Nanobody substitutions against a Streptomyces helix-two turn-helix protein

The nanobody covers a mostly helical surface where leucines and alanines form a nonpolar patch bordered by lysines and a glutamate. This surface belongs to the target, an integration host factor-like helix-two turn-helix domain-containing protein from Streptomyces.

Target sequence: MGPMKKIPGQRSPVECARALDQALEAQRARTALVRAIKNGEVDCVQALERAARDALAGDMLAKDFLLALPGVGPAQTAKLMTKLGLSDTRRLRSLAPVQRELIGAAVRS

Starting nanobody sequence: QLQLVESGGGLVQAGGSMRLSCAASRNVDFLLMGWHRQAPGKQRELVAKIVLDFTSYADSVKGRFTISRDNTKNTVYLQMNSLKVEDTAVYYCAARDLSLQADYWGQGTQVTVSS

In silico complex, binder last:
């Protein structure tokens, strides 16, 4: 395969493939995190702390994470978001440590 | 520093009801608040907890006890219904500040359930 020609201002075929790989890896990481929580393999606080250190898991929306928790439905998710002052665009990585502890304490009941 | 003062304990007949109050010296909305009890000769046990209006209960009290909070009064309540002699204990209010990892306890209030 010959060298790929890069057009100025556009992604090369190699750059497009790399971006797609990164997007798929991020989706797989988020799915694995949710599955591990649902299976009881990690608890909520551990998952949130892992997400704070992991760019892929940390990009997950806090709302989506809460909706994925076993026993946490839309009403409970809305209550948590309101009580903690979290917008619908809040990512897991941007949660403060105390917010992670409060979520963990609330959902472990 | 956080101070917790329990009230509302006393003598009650089995099958009766009683409400305990725990007045806090500051806002408790973001604290893990709980009621614990210690019966004679037993270890202290968690009865109920509340954080951000999410609650949980010991199995022995589910359906009979309700924890609630009034943030305007900085007060946490334990409503105890269908009381049994086995519920006789000293009840302690507790708070955990999760950001400081600090625990605070009240002095306790006696609840005695007579048959």
């Amino acid at each position: 395969m010959g060298p790929m020609k890069k057009i100025p201002g556009q992604r090369s075929p190699v750059e497009c493939a790399r971006a797609l790989d990164q997007a798929l890896e991020a989706q797989r990481a988020r799915t694995a995190l949710v599955r591990a929580i649902k299976n009881g393999e990690v608890d909520c606080v551990q998952a949130l702390e892992r997400a704070a250190r992991d760019a892929l898991a940390g990009d997950m929306l806090a709302k989506d994470f809460l909706l994925a928790l076993p026993g946490v439905g839309p009403a409970q998710t809305a209550k948590l978001m309101t009580k903690l002052g979290l917008s619908d665009t809040r990512r897991l990585r941007s949660l403060a440590p105390v917010q992670r502890e409060l979520i963990g304490a609330a959902v472990r009941s | 520093q956080l101070q917790l003062v329990e009230s509302g304990g006393g003598l009650v007949q089995a099958g009766g009801s009683m409400r305990l109050s725990c007045a806090a010296s500051r806002n408790v909305d973001f604290l893990l608040m709980g009621w614990h009890r210690q019966a004679p000769g037993k270890q202290r046990e968690l009865v109920a907890k509340i954080v951000l209006d999410f609650t949980s209960y010991a199995d022995s009290v589910k359906g009979r006890f309700t924890i609630s909070r009034d943030n305007t009064k900085n007060t946490v309540y334990l409503q105890m219904n269908s009381l049994k002699v086995e519920d006789t204990a000293v009840y302690y209010c507790a708070a955990r500040d999760l950001s400081l990892q600090a625990d605070y306890w009240g002095q306790g209030t006696q609840v005695t359930v007579s048959s």

Every structure and outcome here is a computer model's assessment of the interface, not a laboratory measurement. Each candidate is made from and compared with the reference, the best design so far, which is initially the starting nanobody. Substitutions are always in the binder, whose binding loops are CDR1, CDR2 and CDR3.

In CDR2, F54 lies against target Q76, K79, L80 and A106. What does F54E do?

Prediction: The candidate is less likely to bind, by the model, and has no reliable placement on the target. Glutamate probably suits the nonpolar L80 and A106 poorly, even with a lysine nearby.

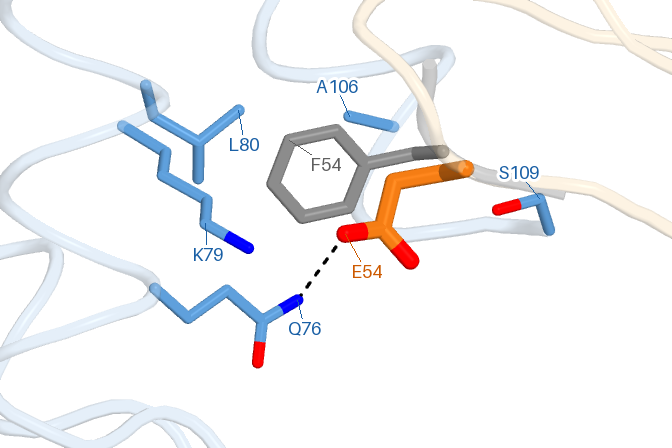
F54E beside target Q76, K79, L80 and A106, with the old side chain gray, the new one orange and target residues blue. The close-ups each come from a single predicted structure, whose polar contacts are dashed; some don't hold up in repeat predictions, and the text doesn't count them.

What if F54L puts leucine against those same target residues?

Prediction: The predicted effect is negative, and the binding position is uncertain. Leucine is nonpolar but may lack the reach and flat face of the ring.

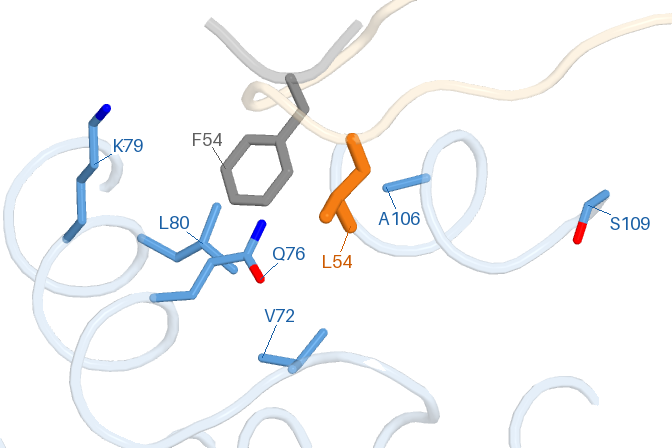
F54L near target Q76, K79, L80 and A106.

Also in CDR2, V51 rests on target A105 and A106. How does V51L fare?

Prediction: It is a poorer predicted binder, with no dependable contacts to inspect. The small alanines may let the target helix approach too closely for a larger side chain to fit.

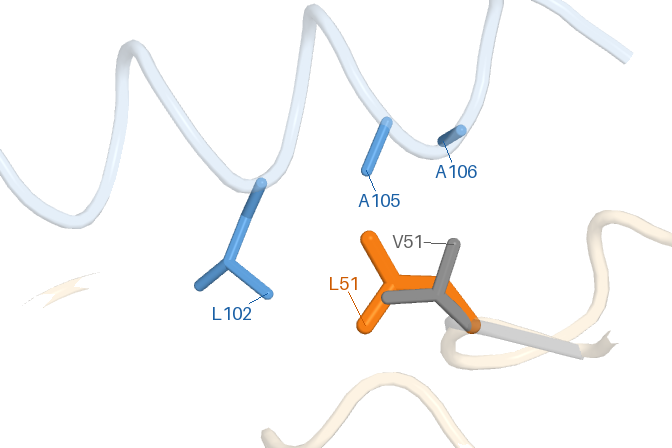
V51L overlaid on the reference pose, with target L102, A105 and A106.

F54Y adds a hydroxyl to the ring that meets target Q76, K79, L80 and A106. What follows?

Prediction: The candidate is inferior by the score, and the model cannot place it with confidence. Together with glutamate and leucine, this suggests a site sensitive to both shape and polarity.

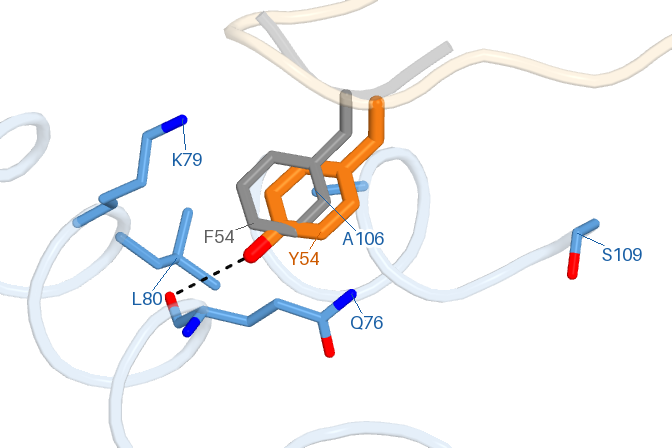
F54Y alongside target Q76, K79, L80 and A106.

D53 in CDR2 forms a salt bridge with target K83. What is the effect of D53P?

Prediction: Binding is less likely, by the model, and no clear arrangement emerges. Proline removes the charge and restricts the backbone, and either could be responsible.

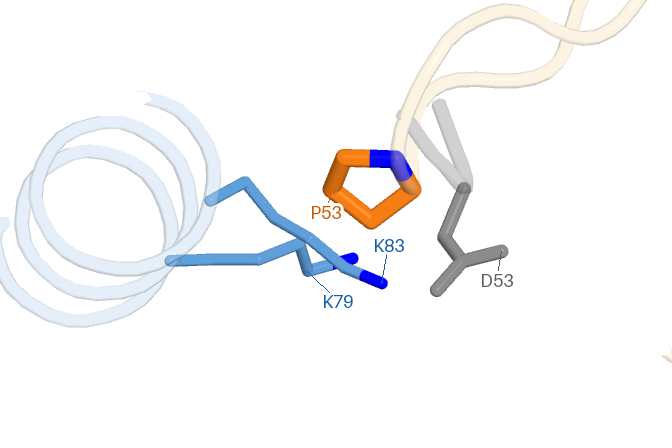
D53P overlaid on the reference pose, with target K79 and K83.

D29 in CDR1 also pairs with target K83, while binder F54 covers the patch around target L80. How do D29Y and F54E fare together?

Prediction: Their predicted effect is negative, leaving the complex poorly defined. F54E is unfavorable alone, so this says little about D29Y.

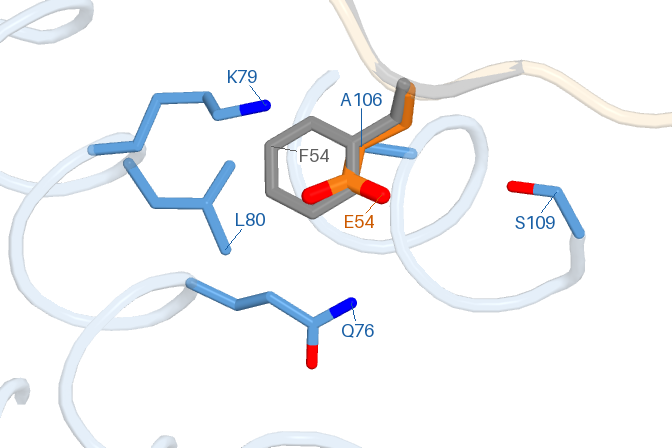
F54E from the double substitution, overlaid on the reference pose near target Q76, K79, L80 and A106.

In CDR3, S99 sits against target V98. What happens with S99I?

Prediction: The candidate is a poorer predicted binder. Isoleucine seems a natural partner for valine, but without a trustworthy pose the result is unexplained.

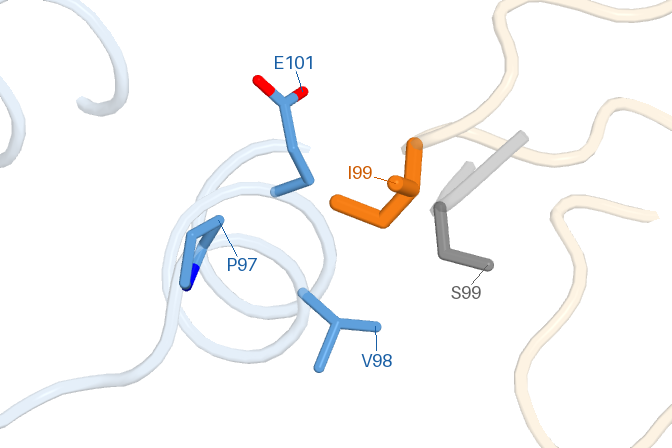
S99I near target P97, V98 and E101.

V51I keeps valine's branching and adds a carbon opposite target A105 and A106. How does it compare?

Prediction: It is inferior by the score and cannot be positioned reliably, so the starting nanobody remains the reference. Both leucine and isoleucine fall short here, which suggests limited room.

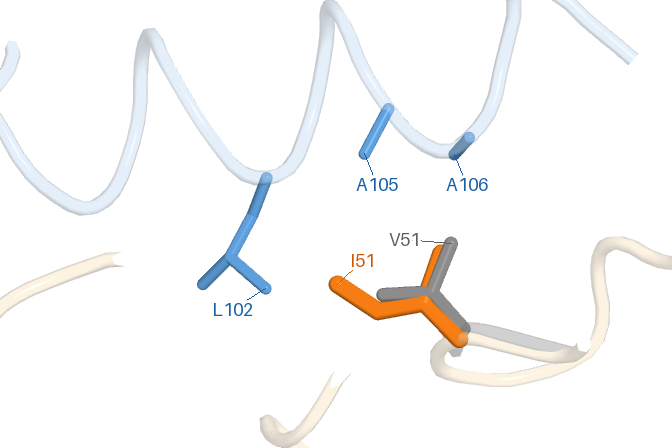
V51I overlaid on the reference pose, with target L102, A105 and A106.

L52 in CDR2 touches target L84 and L102. What does L52M change?

Prediction: The candidate is far more likely to bind, by the model, and becomes the reference. M52 keeps both contacts and also reaches target K83. Its longer, flexible chain probably fits between the leucines while lying along the lysine's hydrocarbon stem.

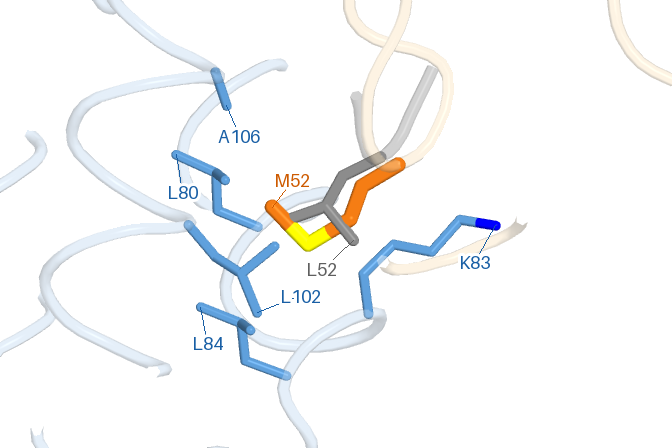
L52M among target L80, K83, L84, L102 and A106.

L98 in CDR3 leans on target E101 and L102. With M52 in place, how does L98F fare?

Prediction: It is a better predicted binder, and F98 is carried forward. The ring retains both neighbors and adds target A105, plausibly covering more of the helix. Meanwhile, binder F30 loses its contact with target L102, and binder S99 now only grazes target V98.

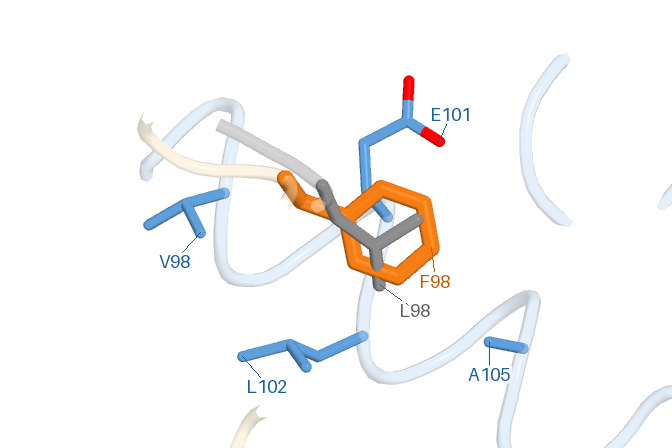
L98F beside target V98, E101, L102 and A105.

V28 in CDR1 makes no consistent contact with the target. What comes of V28I?

Prediction: The predicted effect is about neutral, and the reference stays. I28 has no consistent contact either, and although binder F30 regains target L102, this brings no evident advantage.

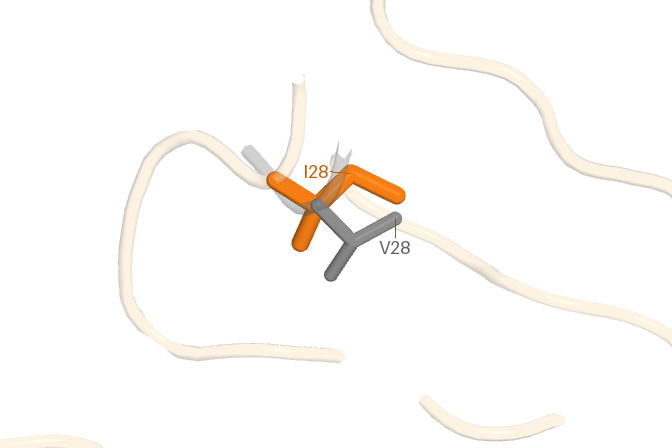
V28I, with no target residue close enough to draw.

What if S99D adds a negative charge where the binder's serine grazes target V98?

Prediction: The candidate is inferior by the score and is set aside. D99 makes fuller contact with V98, but holding a charge against a nonpolar side chain may cost favorable interactions with water.

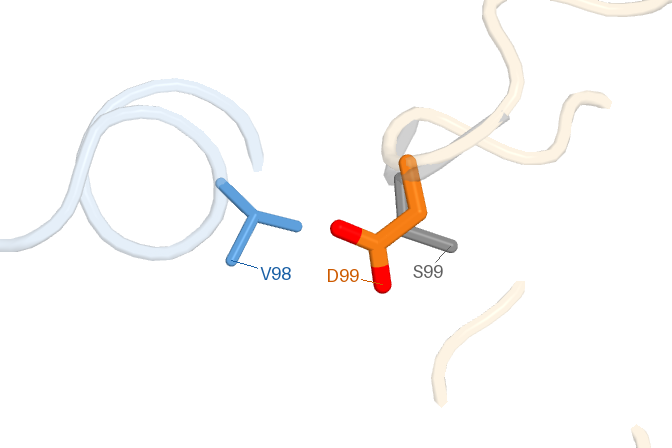
S99D next to target V98.

Binder D29 pairs with target K83, and Q101 in CDR3 has no regular target partner. What do D29E and Q101R do together?

Prediction: The predicted effect is positive, and both enter the reference. E29 keeps the salt bridge, while R101 still lacks a regular partner. Glutamate's extra length might ease the pairing, but the contacts do not explain the gain, and neither substitution can be credited alone.

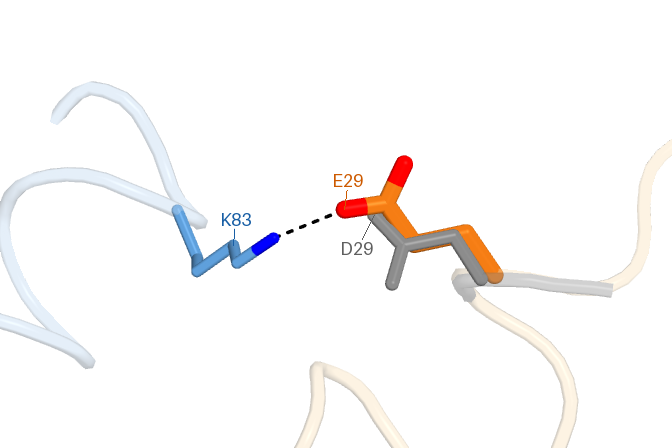
D29E beside target K83.

Binder F54 covers target Q76, K79, L80 and A106, and binder F98 covers target E101, L102 and A105. How does F54M with F98L fare?

Prediction: This is a far poorer predicted binder, with no convincing placement, and the reference keeps both phenylalanines. Losing two broad rings probably weakens packing on both helices. F98L undoes an earlier gain, but the share due to F54M is unknown.

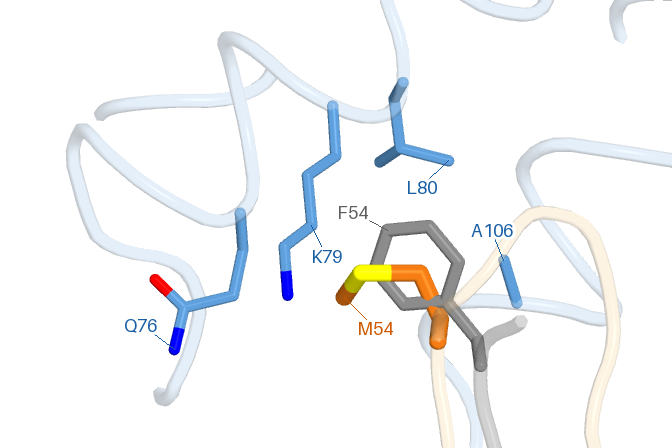
F54M near target Q76, K79, L80 and A106.

What does F98P do where the binder's ring meets target E101, L102 and A105?

Prediction: The candidate is far less likely to bind, by the model, and is not kept. P98 touches target V98, E101 and L102 but loses A105, while binder R101 gains salt bridges to target E49 and E101. These apparently cannot offset the lost aromatic surface or proline's constraint on the loop.

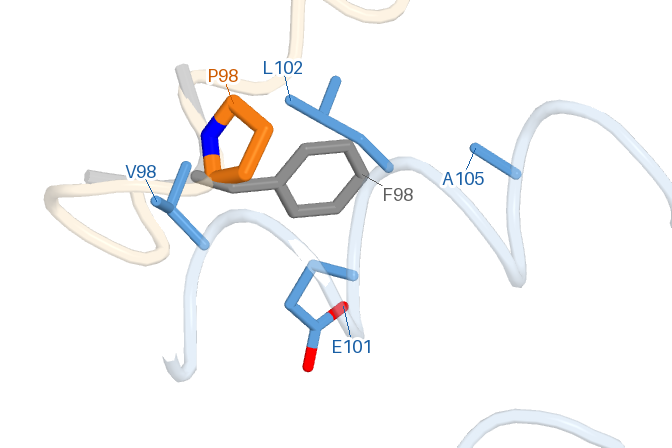
F98P with target V98, E101, L102 and A105.

Binder S99 still only brushes target V98. What is the effect of S99Y?

Prediction: The candidate is about level by the score, leaving the reference unchanged. Tyrosine also just brushes V98, so its bulk seems to add little to the interface.

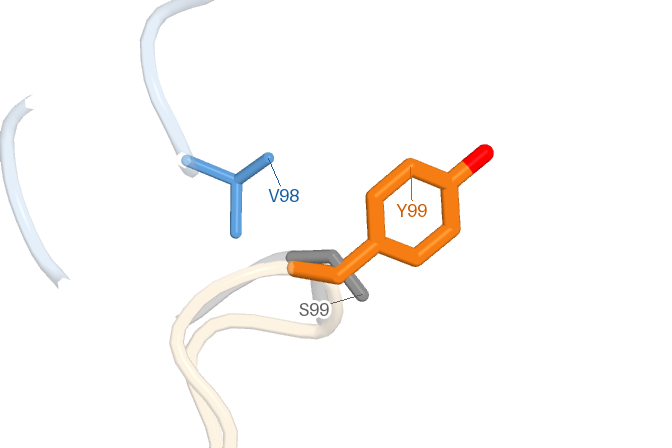
S99Y next to target V98.

The best design overall carries D29E, L52M, L98F and Q101R, and it is a far better predicted binder than the starting nanobody, with a confidently modelled interface.

Final nanobody sequence: QLQLVESGGGLVQAGGSMRLSCAASRNVEFLLMGWHRQAPGKQRELVAKIVMDFTSYADSVKGRFTISRDNTKNTVYLQMNSLKVEDTAVYYCAARDFSLRADYWGQGTQVTVSS

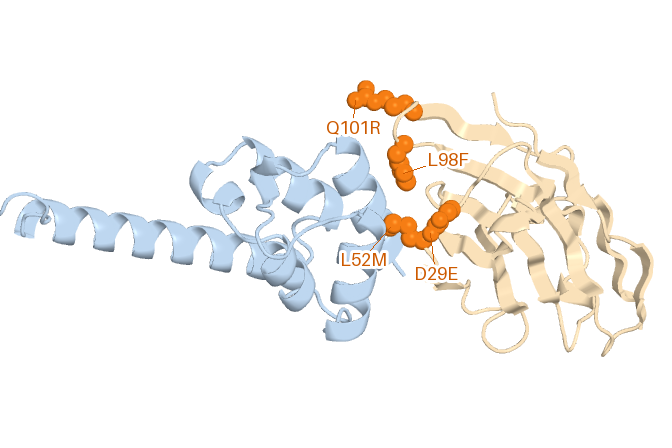
The whole final complex, with the target pale blue, the binder pale orange and side chains that differ from the start as orange spheres.

Against this target, the predictions favor a closely fitted nonpolar core built from CDR2 and CDR3. It uses compact V51 against target A105 and A106, flexible M52 against target K83, L84 and L102, and phenylalanines at binder positions 54 and 98, one over the patch around target L80 and the other along target E101, L102 and A105.

Around that core, they favor acidic side chains at binder positions 29 and 53 to pair with target K83, which also lies near the like charge of binder R69. Arginine at binder position 101 is supported only together with E29. In the final model, binder F30, L32 and S56 touch target K83, A105 and S109 respectively, and binder K49 hydrogen bonds to the backbone of target A105 and R108, though no candidate tests these positions.

The predictions argue against enlarging binder position 51 to leucine or isoleucine, replacing F54 with glutamate, leucine or tyrosine, and placing proline at 53 or 98. At binder position 99, serine and tyrosine do about equally well, while isoleucine and aspartate are disfavored.